The starting design was a 67-residue minibinder that laid two helices against a largely helical surface of its target, a vesicle transport v-SNARE N-terminal domain-containing protein from Mesangiospermae.

Target sequence: MSEVFEGYERQYCELSTNLSRKCSSASLLPDGDQKKEKYSEIQSGLDDADALIRKMDLEARSLQPNVKAMLLAKLREYKSDLNKLKREFKRISSSDAHEELLESGKADPNVVHSHFCFDFA

Starting design: SKLYKLPQTEEELEEFMRLLRENVPKEVKKRVYSFLGSPDSDYSIKIEDGKLYVYDENGLVKTFPLN

Structure prediction before any mutation:
Amino acid sequence: MSEVFEGYERQYCELSTNLSRKCSSASLLPDGDQKKEKYSEIQSGLDDADALIRKMDLEARSLQPNVKAMLLAKLREYKSDLNKLKREFKRISSSDAHEELLESGKADPNVVHSHFCFDFA
Amino acid sequence: SKLYKLPQTEEELEEFMRLLRENVPKEVKKRVYSFLGSPDSDYSIKIEDGKLYVYDENGLVKTFPLN
Repeated sequence: MSEVFEGYERQYCELSTNLSRKCSSASLLPDGDQKKEKYSEIQSGLDDADALIRKMDLEARSLQPNVKAMLLAKLREYKSDLNKLKREFKRISSSDAHEELLESGKADPNVVHSHFCFDFA
Repeated sequence: SKLYKLPQTEEELEEFMRLLRENVPKEVKKRVYSFLGSPDSDYSIKIEDGKLYVYDENGLVKTFPLN
């Protein structure tokens, strides 16, 4: 039963790590169809990450109180990291419109270094 | 130093998470949550002298250095 949560957790952490890398590499692409396609992939992945968070939340709430409390604490950390990634993606993808300034078109590398998911899983 | 049982209410969980945020480095915090979230476990913790101690009904079972 706790293995179901761990399965979603592994999927989420893999996805979240890949999204961070995609954000960094997408910011380096020249404007064009390849960059737009990469942004679409990132947005779809962010939606999938949200779905995984919801699945983890439902699973955690079905478990014993001690297990549930610790899993909900983990989920709050994961959600915080995902929100940071969403803000970074919004910054790089929407800055092309009217917030575009000289040297601020790149992803902020400091956002990805504090990711909660790094560990053995 | 105070001995904390694992939270059973939303208020207790928020207090517990604040305690860990204030005292436990981020890379240690994930390991602490994973250890404490074991099924059939009724743990208590104490933070003292740069360490997080975990107790069960039989005594000390784990120590996490916080430095």

On binder helix 1, Glu10 formed a salt bridge with target Arg76, while Phe16 and Met17 covered target Met70, Ala73 and Arg76. On helix 2, Lys26 and Lys29 paired with target Asp81 and Glu77, Tyr33 rested on target Ala73 and Lys74, and Ser34 hydrogen-bonded to that same lysine. All structures and effects reported here came from computational prediction of the interface, and none was measured.

## Mutant 1: K29R

When the binder took on K29R, its predicted engagement with the target was enhanced. Arginine kept the packing and salt bridge that lysine had made with target Glu77. Its broader guanidinium group may have met the carboxylate more favorably, although the contacts showed no difference. This mutant became the parent.

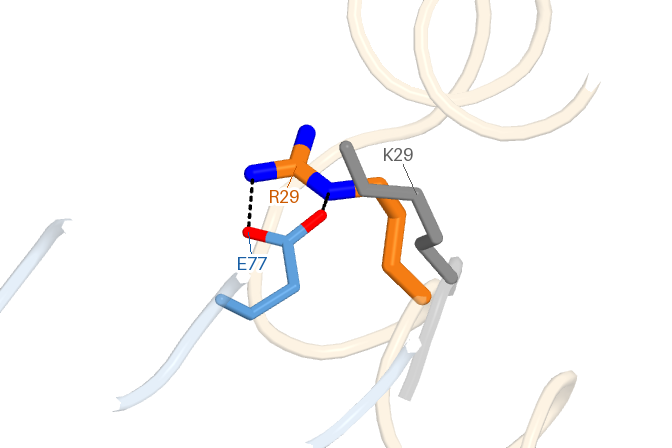
K29R beside target Glu77, with the old side chain in gray, the new one in orange and the target in blue. Each close-up shows one of several predicted models, with close polar atoms joined by dashes; the description keeps to bonds found in a majority of the models.

## Mutant 2: Y33W/P39Y

In the Y33W/P39Y mutant, the modelled interaction was greatly weakened. In the parent, Tyr33 lay across target Met70, Ala73, Lys74 and Glu77, and loop residue Pro39 touched target Val67. The mutant could not be placed reliably, so crowding by either larger ring remained conjecture. Neither edit was kept.

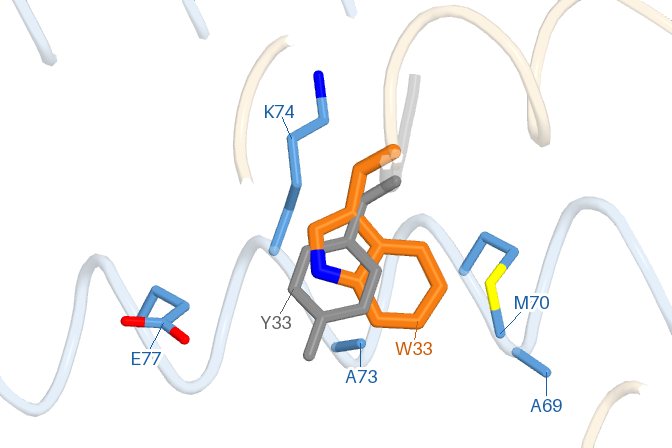
Y33W laid onto the parent's pose, near target Met70, Ala73, Lys74 and Glu77.

## Mutant 3: S38P

With S38P, the binder was predicted to hold the target far more loosely. Ser38, at the end of helix 2, had only grazed target Asn66 and Val67, and the mutant had no dependable binding mode. Proline lacks an amide hydrogen and restricts the backbone, so it may have distorted the helix end. The parent was retained.

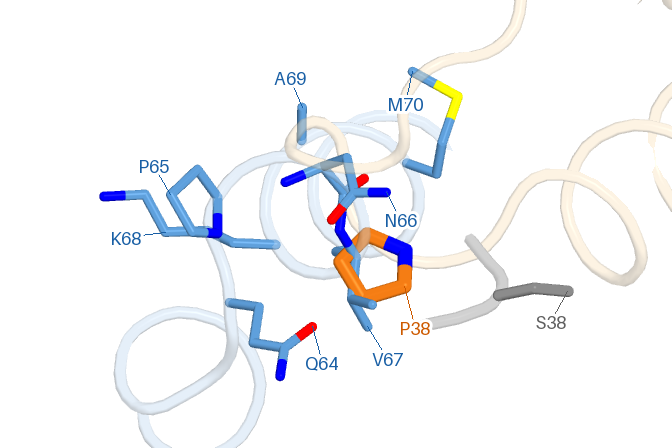
S38P superimposed on the parent's pose, beside target residues Gln64 through Met70.

## Mutant 4: L13A/R29P

L13A/R29P seemed to hurt predicted binding severely and was discarded. Binder Leu13 had lightly touched target Ala69 and Ala73, and Arg29 had paired with target Glu77. No credible complex emerged. Proline removed a positive charge and probably disrupted helix 2, but its effect could not be separated from that of shortening Leu13.

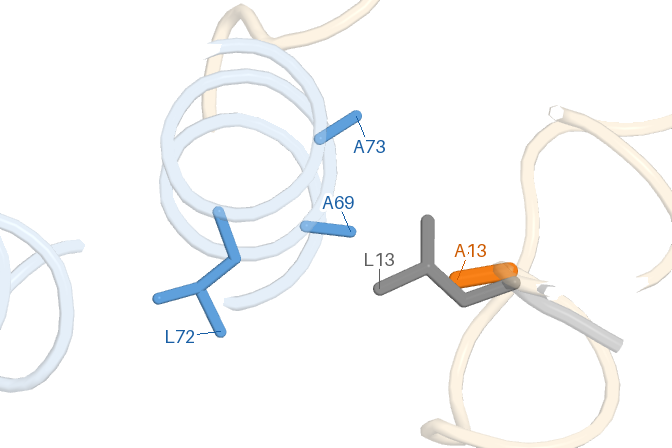
L13A laid onto the parent's pose, with target Ala69, Leu72 and Ala73.

## Mutant 5: G37A

Computed affinity following G37A turned out higher. Gly37, late in helix 2, had scarcely reached target Asn66, Val67 and Met70, whereas alanine packed against Val67 and Leu71. Binder Lys30 also gained contact with target Lys74. The added methyl plausibly filled a small hydrophobic space while steadying the helix. G37A was carried forward.

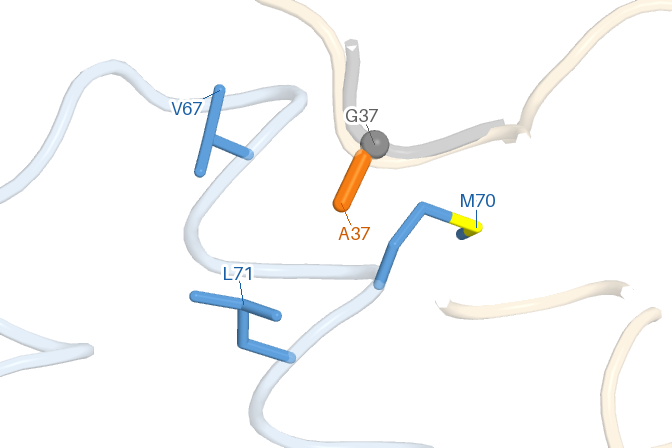
G37A near target Val67, Met70 and Leu71, with the old binder laid onto the new pose.

## Mutant 6: E27S/A37G

Once the binder took on E27S/A37G, its expected engagement was impaired. Binder Glu27 had leaned on target His115, but serine found no steady partner. Glycine exchanged alanine's packing on target Val67 and Leu71 for glancing contacts. Given the previous mutant, this reversion was the likelier cause. The parent stood.

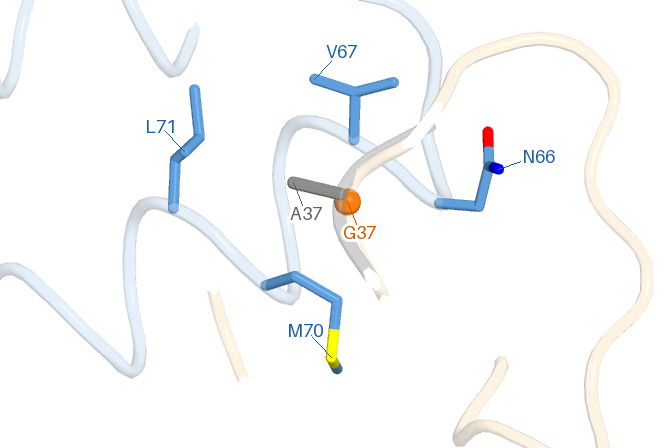
A37G with target Asn66, Val67, Met70 and Leu71.

## Mutant 7: K26Y/S34F

In the K26Y/S34F mutant, the predicted interaction was much weaker. Binder Tyr26 lay against target Ser114 and Phe116 instead of pairing with Asp81, and Phe34 lost serine's hydrogen bond to target Lys74 without a steady replacement. The binder shifted, gaining salt bridges at Glu10 but losing one at Glu14. Removing two polar anchors together may have dislodged helix 2, and both edits were dropped.

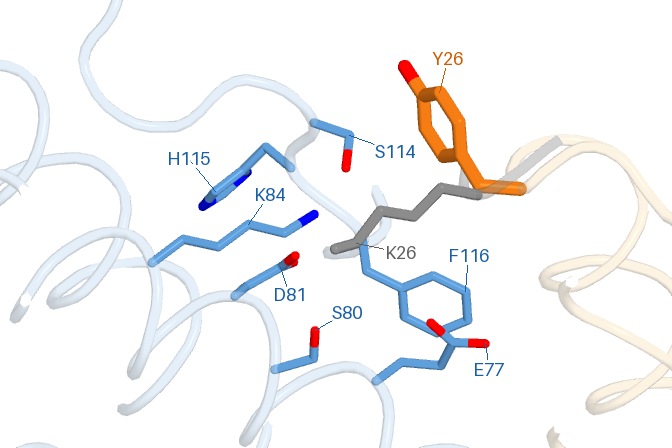
K26Y among target residues including Asp81, Lys84, Ser114 and Phe116.

## Mutant 8: Y33Q/S34W

With Y33Q/S34W, modelled binding was far looser, and the parent was kept. Binder Tyr33 had covered target Met70, Ala73 and Lys74, with Ser34 hydrogen-bonded to the lysine. The mutant's placement was too uncertain to assign contacts. Loss of the aromatic face, loss of the hydrogen bond or tryptophan's bulk could each have contributed.

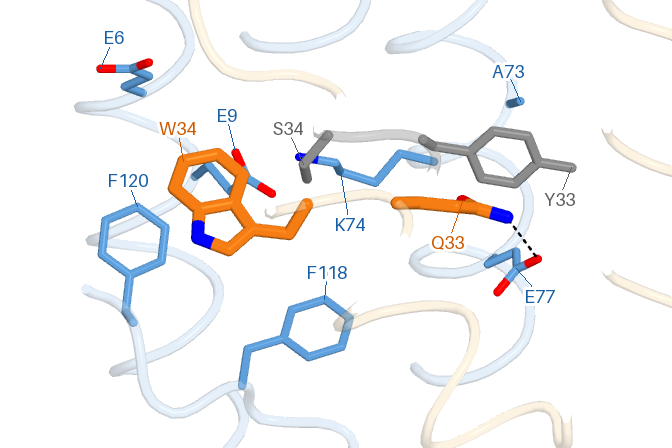
S34W and Y33Q with target residues including Ala73, Lys74, Glu77 and Phe118.

## Mutant 9: Y33H/P39L

Y33H/P39L appeared to damage predicted binding badly and was not adopted. No trustworthy structure showed what replaced the packing of binder Tyr33 on the target helix, or of Pro39 on target Val67. Three different replacements of Tyr33 had now fared poorly, suggesting a specific fit for tyrosine, though each came with a second edit.

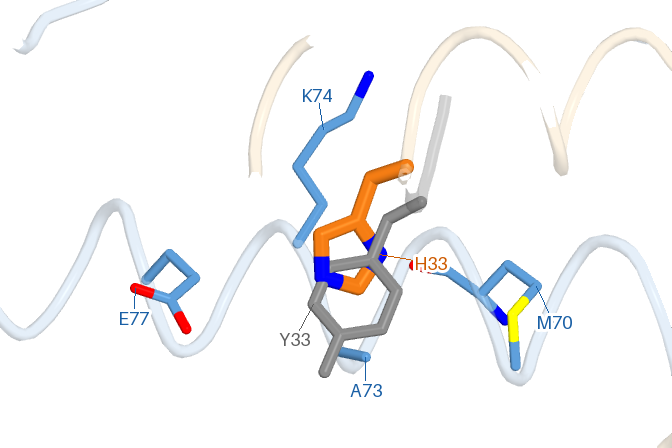
Y33H overlaid on the parent's pose, with target Met70, Ala73, Lys74 and Glu77.

## Mutant 10: S34W/A37S

Predicted affinity following S34W/A37S came out lower. Binder Trp34 reached target Phe118 but gave up the hydrogen bond to Lys74, while Ser37 only brushed the patch where alanine had packed. The new aromatic contact apparently did not repay these losses, and a hydroxyl would be a poor match for target Val67 and Leu71. The parent was unchanged.

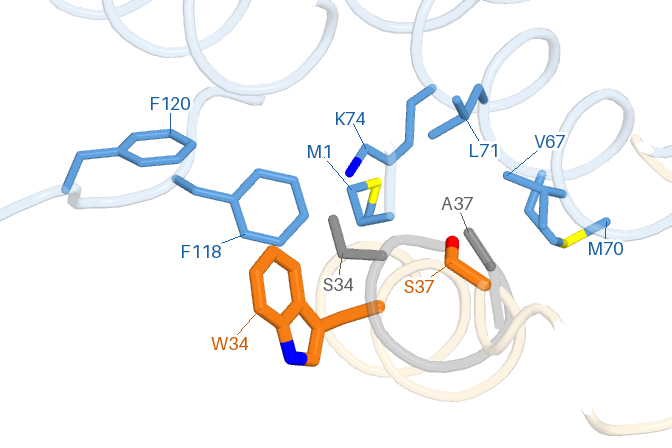
A37S and S34W with target residues including Val67, Leu71, Lys74 and Phe118.

## Mutant 11: F16V

When the binder took on F16V, its computed engagement was essentially preserved. Phe16 on helix 1 had packed against target Met70, whereas valine made no lasting target contact. Binder Leu6 took over from Pro7 against Met70, so nearby nonpolar residues may have compensated. The edit was not carried forward.

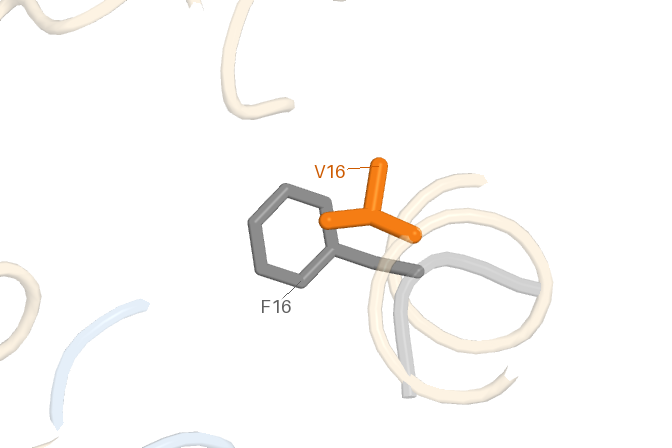
F16V, with the old binder laid onto the new pose and no target residue near enough to draw.

## Mutant 12: L13A/K30F

In the L13A/K30F mutant, the modelled interaction was sharply weakened. Binder Ala13 hardly reached target Ala69, on which leucine had rested. Phe30 retained lysine's packing against target Lys74, Glu77 and Tyr78 but lost its salt bridge to Asp81. Either loss could have been responsible on this evidence alone, and the parent remained.

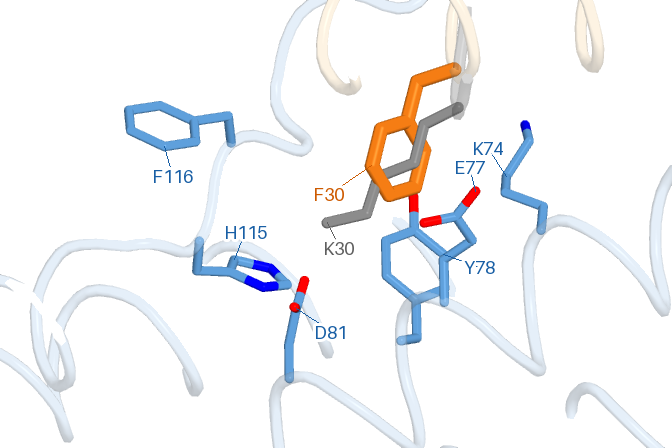
K30F with target residues including Lys74, Glu77, Tyr78 and Asp81.

## Mutant 13: E27S/K30F

With E27S/K30F, the binder was predicted to grip the target more tightly. Binder position 27 moved its contact from target His115 to Phe118. Phe30 again gave up the Asp81 salt bridge and lay against target Lys74, Glu77 and Tyr78, now adding Phe118. An aromatic cluster may have outweighed the lost charge pair. The contrast with mutant 12 suggested that L13A had been costly, although Ser27 might also have helped Phe30 fit. Both edits entered the parent.

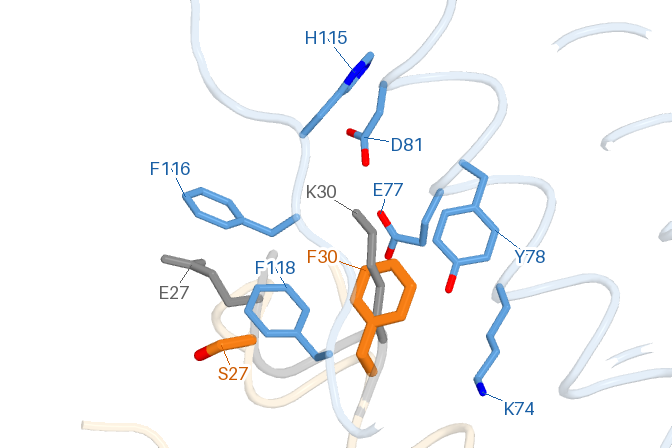
K30F and E27S with target residues including Lys74, Tyr78, His115 and Phe118.

## Mutant 14: E10M/E14Q

E10M/E14Q seemed to hurt computed binding greatly and was set aside. Binder Glu10 had bridged target Arg61 and Arg76, but methionine held neither. Position 14 only skimmed target Arg76 before and after, and binder Leu13 lost its packing on that arginine. Helix 1 probably needed negative charge here, with the contacts pointing mainly to Glu10.

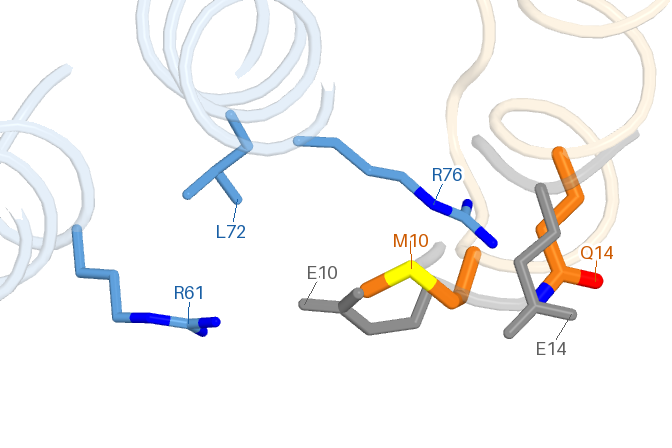
E10M and E14Q with target Arg61, Leu72 and Arg76.

## Mutant 15: F30R

Expected affinity following F30R turned out lower. Phenylalanine had sat against target Lys74, Glu77, Tyr78 and Phe118, whereas arginine turned to Phe116 and Phe120. Binder Tyr33 also lost a hydrogen bond to target Glu77. This single edit supported a preference for an aromatic ring over a flexible cation, and Phe30 stayed.

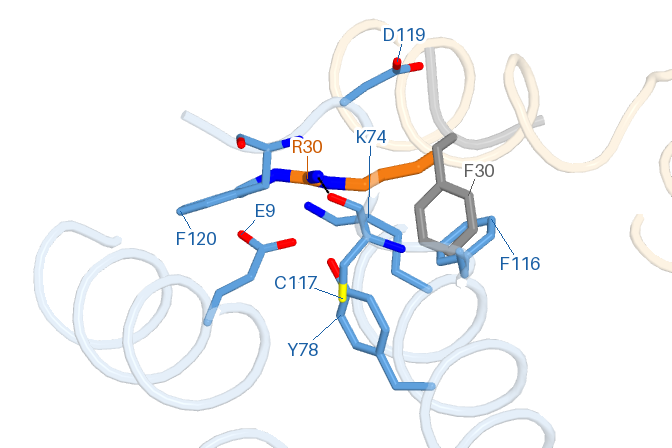
F30R with target residues including Lys74, Tyr78, Phe116 and Phe120.

## Mutant 16: L13A/P39T

When the binder acquired L13A/P39T, its predicted engagement was severely impaired. In the parent, Leu13 nestled against target Leu72, Ala73 and Arg76, and Pro39 against Gln64 and Val67. The mutant gave no reliable arrangement and was dropped. Every mutant containing L13A had fared far worse, which implicated the loss of leucine's bulk without isolating it.

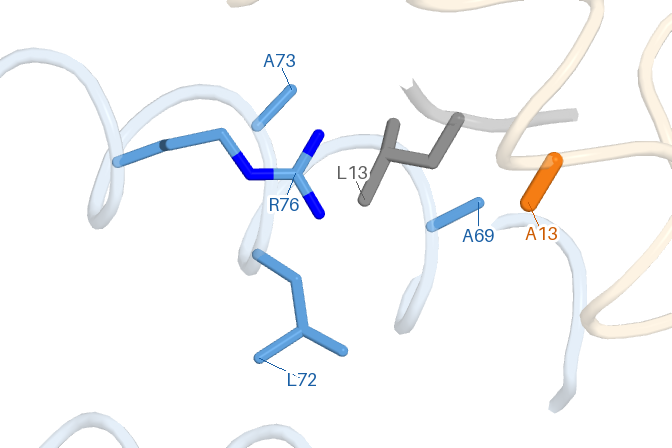
L13A with target Ala69, Leu72, Ala73 and Arg76.

## Mutant 17: K26L/S27V

With K26L/S27V, the binder was expected to bind much like the parent. Binder Lys26 had paired with target Asp81, and Ser27 had touched Phe118. Both new side chains settled on target Phe116 instead. Nonpolar packing may have offset the missing salt bridge, which appeared dispensable here. Neither edit was retained.

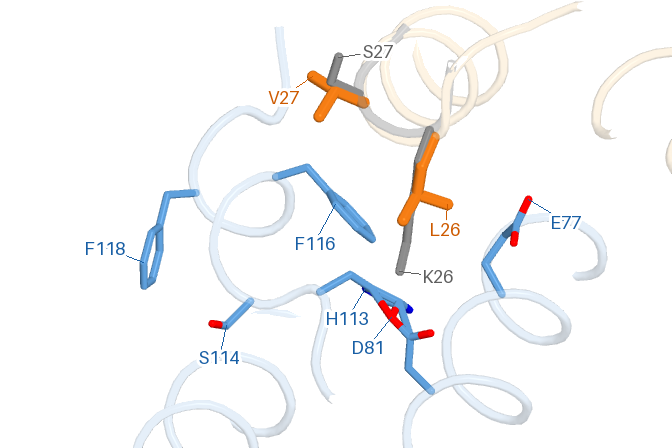
K26L and S27V with target residues including Asp81, Phe116 and Phe118.

## Mutant 18: S34E/P39D

S34E/P39D seemed to help predicted binding, and both edits were kept. Binder Glu34 replaced the hydrogen bond to target Lys74 with a salt bridge and touched Phe118, despite lying near the like-charged target Glu9. Asp39 lost most of proline's packing, but neighboring binder Asp40 gained contact with target Gln64 and a backbone hydrogen bond to Asn66. The gain could have come from the charge pair, the resettled loop or both.

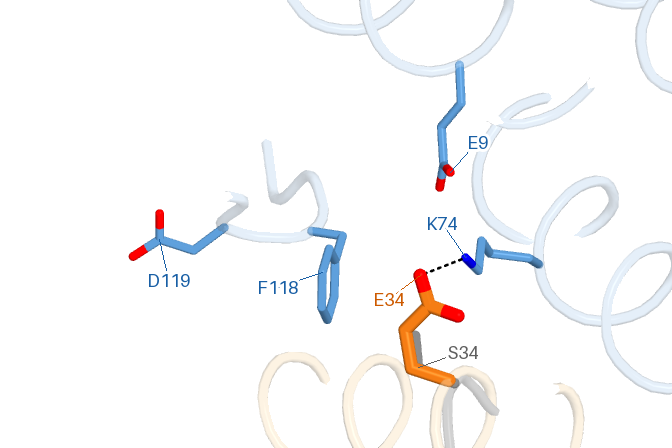
S34E with target Glu9, Lys74, Phe118 and Asp119.

## The resulting design and the target's preferences

Mutant 18 was the best design overall. It carried E27S/K29R/K30F/S34E/G37A/P39D, had a confidently modelled interface and was predicted to bind far better than the start.

Final sequence: SKLYKLPQTEEELEEFMRLLRENVPKSVRFRVYEFLASDDSDYSIKIEDGKLYVYDENGLVKTFPLN

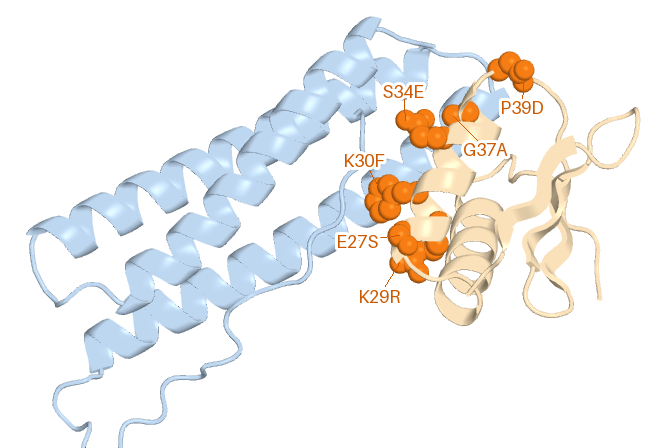
The whole final complex, with the target in pale blue, the binder in pale orange and side chains differing from the start as orange spheres.

The predictions favored a nonpolar core laid along the target helix from Val67 to Tyr78. On binder helix 2, this meant phenylalanine at 30, tyrosine at 33 and a small, helix-forming alanine at 37. On helix 1, Leu13 and the unvaried Met17 covered target Ala73 and Arg76. Single edits supported the choices at 30 and 37, whereas those at 13 and 33 rested on paired edits.

Around that core, the predictions favored complementary charges on the binder: an acid at 10 for target Arg61 and Arg76, arginine at 29 for target Glu77, and glutamate at 34 for target Lys74, the last tested only alongside Asp39. Binder positions 16, 26 and 27 were more permissive. The changes to avoid, as judged by these predictions, were proline in helix 2, bulky aromatics at 34, glycine or serine at 37, replacement of Tyr33, truncation of Leu13 and neutralization of the acidic pair at 10 and 14.